# Designing a nanobody against a helical face of VapC

A surface that mixes exposed nonpolar side chains with charged and polar ones poses a problem for a binder, which has to cover the greasy parts without stranding polar groups away from water. The site considered here is such a surface, made mostly of helices plus a short loop, on the ribonuclease VapC from Acidobacteriota. All structures and binding outcomes below are predictions, and none has been checked by experiment.

Target sequence, possibly one domain of the protein: MTSILIDSDILIEVSRGRDAGLVTKWDSLARSQAVLVCSPVTVAELWHGARPQEHKILEDLFAVIQCVPIDLEIGRRAGDYLRVFAKSHSVELGDALIAATASLHGLELWTRNRRHYPMKGLAFF

Starting nanobody (VHH): QVQLQESGGGLVEAGGSLRLSCLGSGLISSFRVVGWFRQAPGKEREFVASIALREGSTNYADSVKGRFTISRDNAKNTVYLQMSSLKPEDTAVYYCAGYPGVLPDVWGQGTQVTVSS

The two are predicted to dock like this:
Amino acid sequence: MTSILIDSDILIEVSRGRDAGLVTKWDSLARSQAVLVCSPVTVAELWHGARPQEHKILEDLFAVIQCVPIDLEIGRRAGDYLRVFAKSHSVELGDALIAATASLHGLELWTRNRRHYPMKGLAFF
Amino acid sequence: QVQLQESGGGLVEAGGSLRLSCLGSGLISSFRVVGWFRQAPGKEREFVASIALREGSTNYADSVKGRFTISRDNAKNTVYLQMSSLKPEDTAVYYCAGYPGVLPDVWGQGTQVTVSS
């Protein structure tokens, strides 16, 4: 059983339907026994960028995704990541929170922007 | 709602070729993606190939890369699956499915492909 933390760039592309591979991979995962999770950071980013005609698609996507809350331990780990990587790799708070969530919950991170995640020990999907 | 119908299946010798067609009852470009799937007896339905109808991006299962080609002809409301170098393991019922959103809400009835050795 695979637990996958889904980054915003993946969900944006799935919702837009421009990449056939991502859409059909999403479908396969949604019907599998994989556990699909996201961060509140990702939820905020998707809804911020959503057009009105995309609201139904986003509701359908989030209906099968568990949202992992950001707690004190995630916040602390994200702060440690920013201390090390913010300047050297342009890691932003959202990236750090997502990386901390993946690290502390043992999740595989699904993203097309691996350069935003220089942290050691992250598993990628 | 646009309906899908597969055609072009049949019996072919190993190493041979077939072209499957997925015809839409209306504008097939109303789907964002069309995918081809297959199901052999006693096995789960598996992904074969997909195409984004507006952008033309494609994706293939590893087992068919280099042998199968998915394409579209929007003017004919048709998506094609060109199958070459067929193997007995490709024997299955082939389905096309349309993605109006993120799920394959519309399925054809399937076409049988049988590859003999």

Residues are numbered sequentially along each chain, without an antibody numbering scheme. Each candidate carried one mutation and was compared with the parent, meaning the best design up to that point. The starting nanobody had no reliably predicted position on the target.

## The CDR1 and CDR2 loops

The first candidate, R32Y in CDR1, was less likely to bind than the parent, by the model. It exchanged a long, positively charged side chain for an aromatic one. Neither version docked reliably, so the difference could not be traced to a contact, and the binder kept R32.

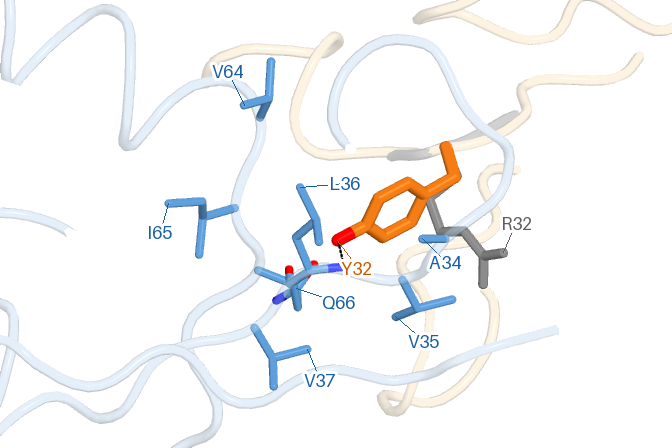
R32Y near target residues A34 to V37 and V64 to Q66, with the old binder laid onto the new pose; in the close-ups the old side chain is gray, the new one orange and the target's residues blue. Dashes in these pictures mark polar contacts in a single prediction; some don't hold up in repeat predictions, and the text doesn't count them.

S57E, in CDR2, was disfavored by the calculation. A small hydroxyl side chain became a longer, negatively charged one, and the complex remained too uncertain to show what either touched.

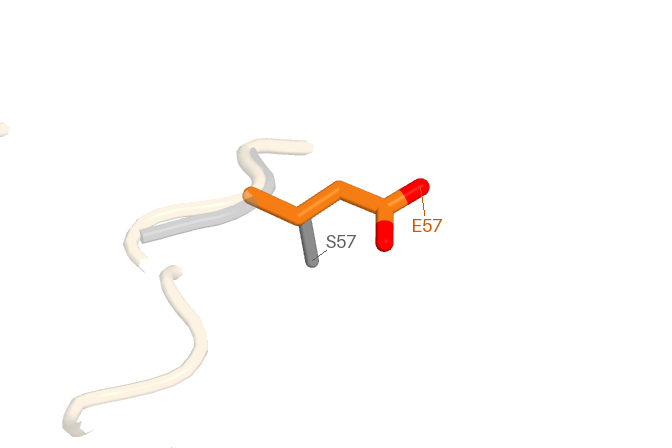
S57E, with the old binder laid onto the new pose and no target residue close enough to be drawn.

With N59L, also in CDR2, predicted binding was reduced. Leucine offered a nonpolar surface of about the same size as the asparagine amide, but the nanobody still had no well-defined placement from which to read a cause.

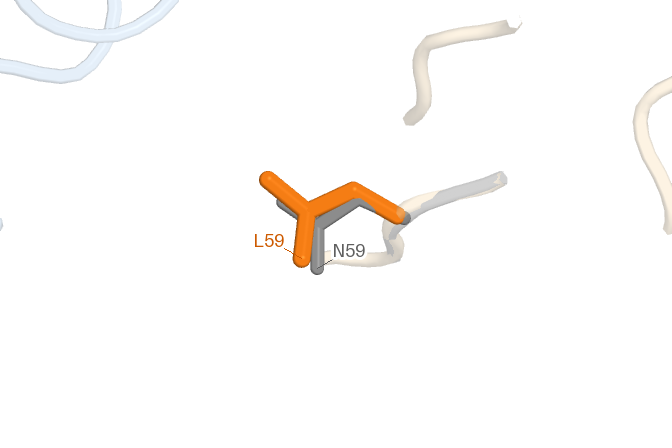
N59L, with the old binder laid onto the new pose and no target residue near enough to appear.

The CDR2 mutation E55I made the nanobody less likely to bind, by the model. It replaced a negative charge with a branched hydrocarbon. Again there were no trustworthy contacts to compare, and the starting sequence remained the parent.

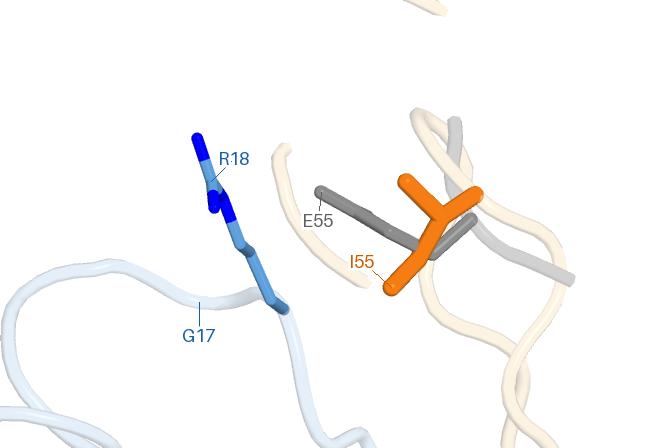
E55I beside target residues G17 and R18.

## CDR3 and the surface around target W26

L103Y, in CDR3, improved predicted binding and became the parent. Where the leucine version had no dependable placement, the tyrosine version settled against a target helix. The binder's Y103 formed a hydrogen bond with target W26 and rested against W26, D27 and A30.

Tyrosine combines a broad, flat ring with a polar tip. That probably suited a patch where a tryptophan and an alanine lie next to an acidic residue, since leucine can supply nonpolar contact but has no group for hydrogen bonding.

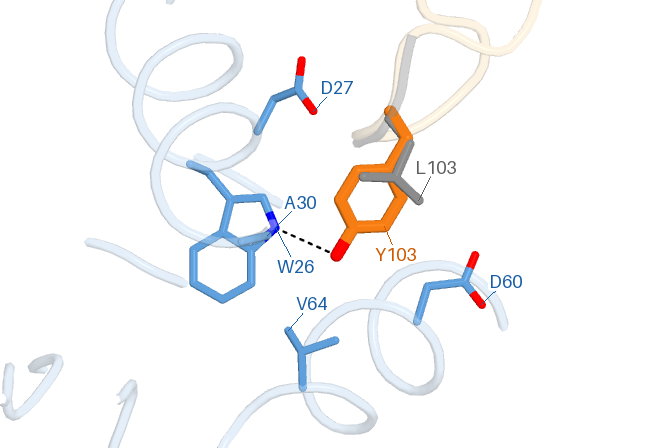
L103Y among target residues W26, D27, A30, D60 and V64.

## CDR2 and the helix from target A20 to T24

N59S left predicted binding essentially unchanged. In the parent, the binder's N59 lay against target G21 and formed a hydrogen bond with T24, while the shorter serine only grazed A20 and G21. Giving up those interactions at no clear cost suggested that they contributed little. The parent was retained, still with asparagine.

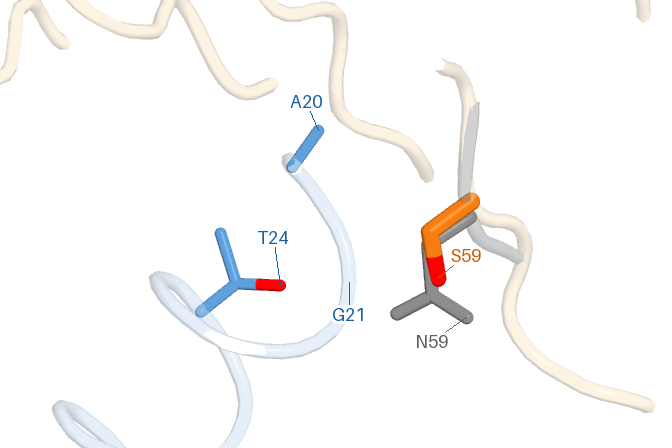
N59S next to target residues A20, G21 and T24.

S50D, in CDR2, was strongly disfavored by the calculation. The binder's S50 had made hydrogen bonds to the backbone of target A20 and to T24, and it also fitted closely against T24. With aspartate, the model could no longer place the nanobody reliably. A serine hydroxyl is compact and can both donate and accept hydrogen bonds. Aspartate is larger, normally only accepts them and carries a charge that is costly to bury, any of which could have spoiled so close a fit.

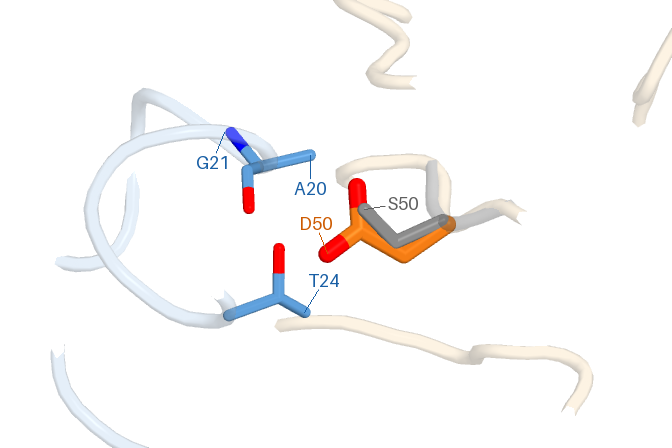
S50D with target residues A20, G21 and T24, the variant laid onto the parent's pose.

## Position 28 in CDR1

The candidate with I28T was more likely to bind, by the model, and it took over as the parent, now carrying L103Y and I28T. Neither isoleucine nor threonine made a persistent contact with the target, so the contacts did not explain the gain. Threonine keeps the branched shape while adding a hydroxyl, and an indirect effect on the loop was possible but not shown.

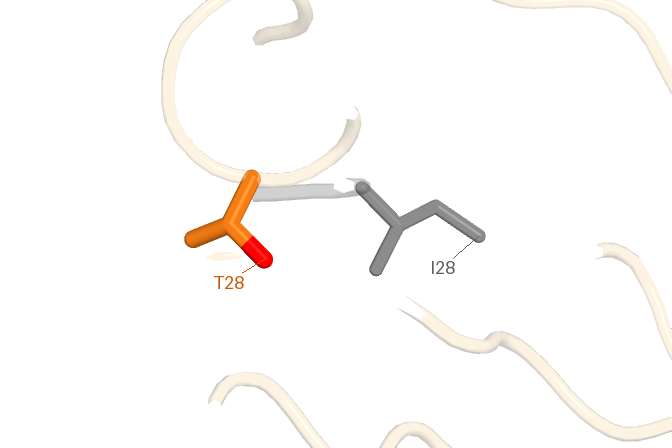
I28T, with no target residue close enough to be drawn.

## Along the helix from target A20 to R31

Predicted binding fell sharply with Y99M in CDR3. The binder's Y99 had lain across target V23, T24 and D27, with a hydrogen bond to D27, and the methionine candidate had no credible docked arrangement. Methionine is nonpolar and fairly large, but it is flexible and lacks a hydroxyl. The site appeared to reward a rigid ring that could cover the helix and reach the aspartate, although this mutation could not separate the two roles.

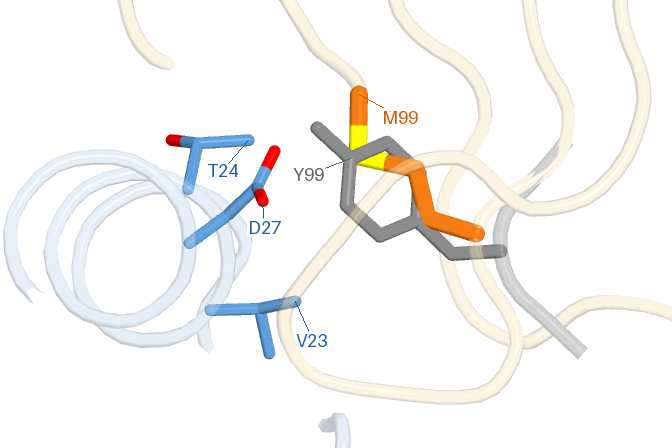
Y99M with target residues V23, T24 and D27, the variant laid onto the parent's pose.

S57Y made the nanobody much less likely to bind, by the model. In the parent, the binder's S57 formed a hydrogen bond to the backbone of target A20, and with tyrosine the complex lost its defined arrangement. Tyrosine also has a hydroxyl, but holds it much farther from its own backbone. Together with the earlier result for glutamate, this suggested that the position called for a short side chain.

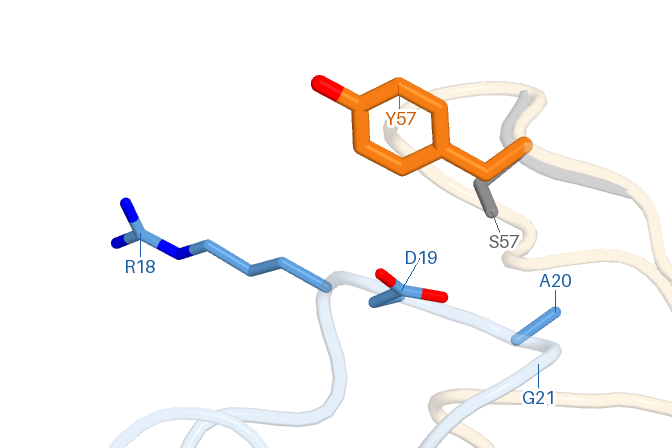
S57Y near target residues R18, D19, A20 and G21, the variant laid onto the parent's pose.

The calculation heavily disfavored Y103K. In this parent, the binder's Y103 hydrogen-bonded to target W26 and pressed against W26, A30 and D60. The lysine candidate could not be placed with confidence. A positive charge might seem a natural match for the target's nearby D27 and D60, but a thin, flexible chain was apparently no substitute for the ring and its hydroxyl.

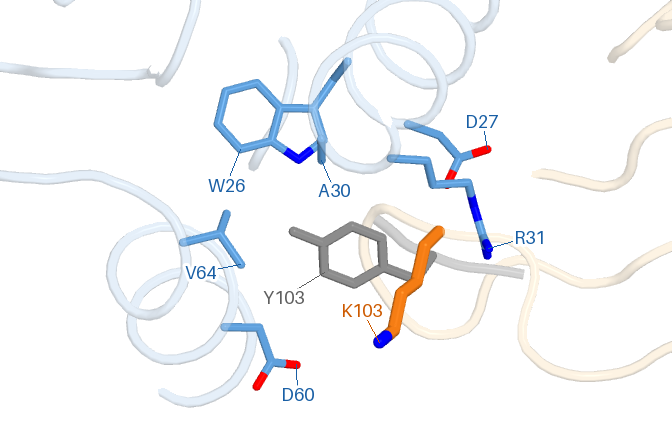
Y103K among target residues W26, D27, A30, R31, D60 and V64.

N59S was tried again, now on the parent containing I28T, and predicted binding was improved. Here the binder's N59 touched target G21 but had no hydrogen bond to T24, and serine once more only brushed A20 and G21. The asparagine may have had less to offer in this background, though the contacts gave no clear reason for a gain. The same mutation could thus fare differently in closely related parents, and N59S was carried forward with L103Y and I28T.

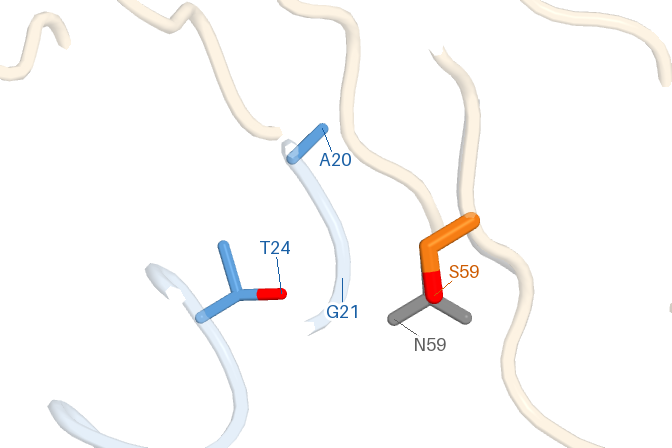
N59S in the I28T background, beside target residues A20, G21 and T24.

With P104S in CDR3, predicted binding was greatly reduced. The binder's P104 had sat against target D27 and R31, whereas the serine candidate had no reliable position on the target. Proline provides a compact nonpolar surface and also restricts the backbone. Its removal may therefore have cost direct contact and loosened the loop that presents the neighboring Y103.

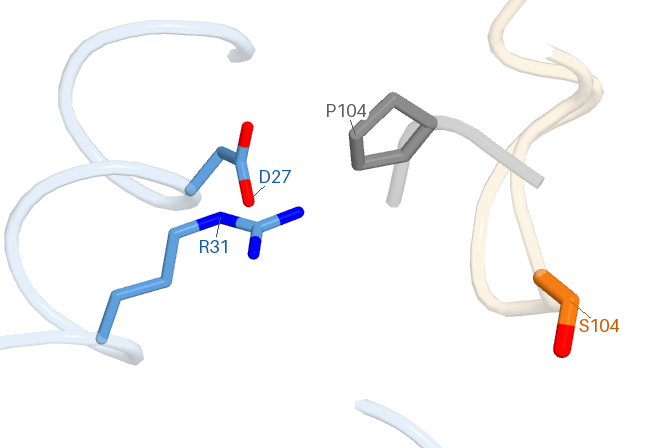
P104S with target residues D27 and R31, the variant laid onto the parent's pose.

## The target loop at G17 and R18 and its flanking helices

R32T was disfavored by the calculation. The binder's R32 had reached the end of a target helix, hydrogen-bonding to the backbone of S15 and R16 and lying against R16. Threonine made only glancing contact with G17. Elsewhere, the hydrogen bonds from binder S50 to target T24 and from binder Y99 to target D27 were lost as well.

Arginine's length and hydrogen-bond donors suit the exposed carbonyl groups at the end of a helix. The more distant losses suggested that this anchor also helped hold the rest of the nanobody in position.

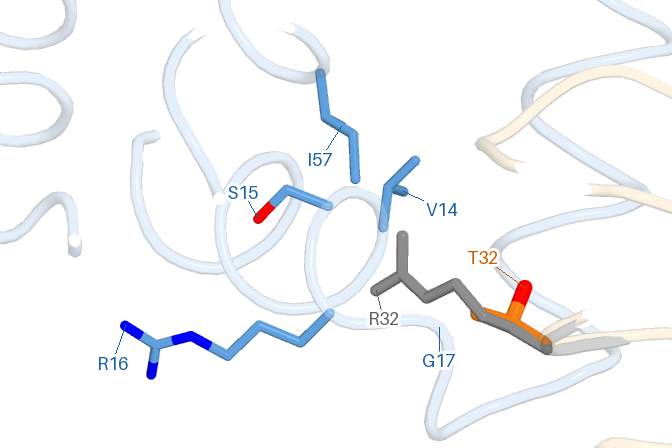
R32T near target residues V14, S15, R16, G17 and I57.

Back in CDR3, the candidate with Y103E was less likely to bind, by the model. The parent's tyrosine had a hydrogen bond to target W26 and covered W26, D27, A30 and D60, while glutamate scarcely reached D27. Repulsion from the target's aspartates may have contributed. However, leucine, lysine and glutamate had all fared worse than tyrosine, so the simplest shared explanation was the absence of an aromatic ring with a polar tip.

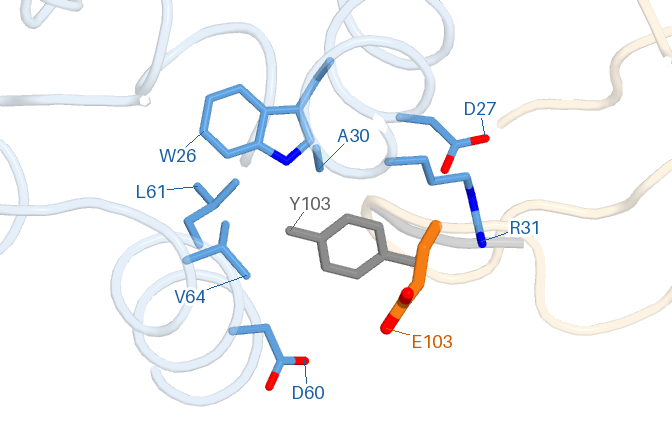
Y103E among target residues W26, D27, A30, R31, D60, L61 and V64.

E55G had no appreciable effect on predicted binding. The binder's E55 had leaned against target R18 and formed a salt bridge with it. Glycine kept no steady contact, but the binder's A52 now met R18. Exposed salt bridges often contribute little because water solvates both partners well, and the new contact may have made up some of the difference. Since isoleucine had been disfavored in the starting sequence, the result did not mean that any residue would do. The parent kept E55.

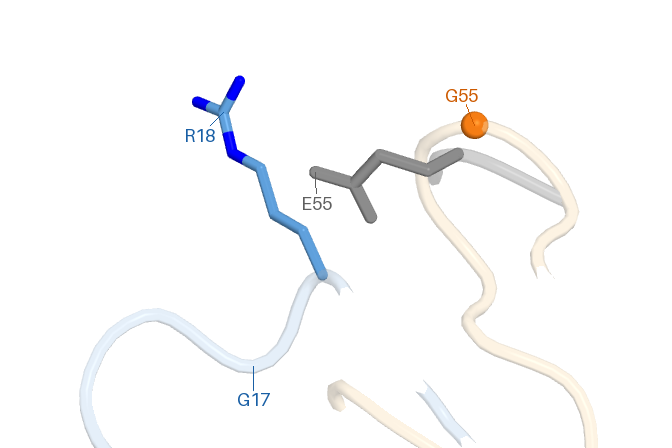
E55G beside target residues G17 and R18.

S50I brought a large reduction in predicted binding. Isoleucine made nonpolar contact with target A20 and V23, but could not replace serine's hydrogen bonds to the A20 backbone and T24. The interface also shifted, with binder V33 meeting target G17 and binder S59 resting on A20. In CDR3, Y99 lost contact with target T24, V102 with target W26 and Y103 with target D27.

The added bulk seemed to have nudged the nanobody out of its fit. With both a charged and a nonpolar replacement strongly disfavored, position 50 appeared to need a small, neutral side chain able to form hydrogen bonds.

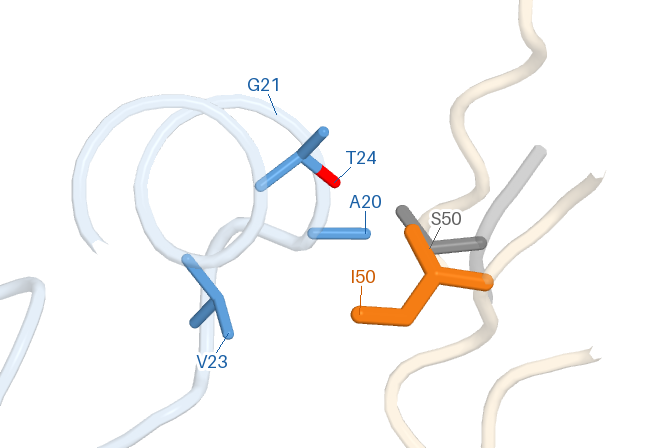
S50I against target residues A20, G21, V23 and T24.

## The resulting complex

The best design overall carried I28T, N59S and L103Y. It had a confidently modelled interface and was far more likely to bind than the starting nanobody, by the model.

Its sequence: QVQLQESGGGLVEAGGSLRLSCLGSGLTSSFRVVGWFRQAPGKEREFVASIALREGSTSYADSVKGRFTISRDNAKNTVYLQMSSLKPEDTAVYYCAGYPGVYPDVWGQGTQVTVSS

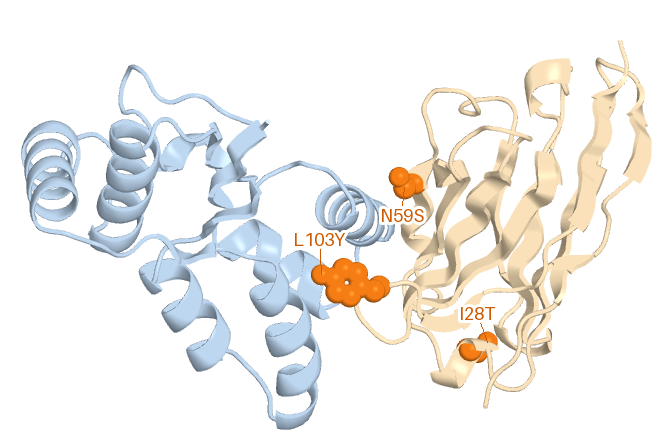
The whole final complex, with the target in pale blue, the binder in pale orange and the side chains that differ from the start as orange spheres.

## What the predictions favor at this site

The predictions favor a binder that follows the target helix from A20 to R31 and covers it with rings from CDR3. Tyrosine is preferred at binder position 99, where it spans target V23 and T24 and bonds to D27, and at 103, where it meets target W26, D27, A30 and D60. Proline at 104 extends the contact to target R31. In the final model, binder V102 also lay against target V14, W26 and L61, V33 against target A20 and V23, and framework F47 against target T24, although these binder positions were never varied.

Where the target's backbone is within reach, the calculation favors hydrogen-bonding side chains of the appropriate length: short serines at binder positions 50 and 57 for target A20, with S50 also engaging T24, and a long arginine at 32 for target S15 and R16. Threonine at binder position 28 and, in that background, serine at 59 are favored without a clear explanation from contacts. The salt bridge from binder E55 to target R18 appears dispensable.

The changes to avoid, by these predictions, are added bulk or charge at binder positions 50 and 57, replacement of R32 with a short or aromatic side chain, and exchange of the rings at 99, 103 and 104 for flexible or small side chains, even when a new charge looks complementary to the target.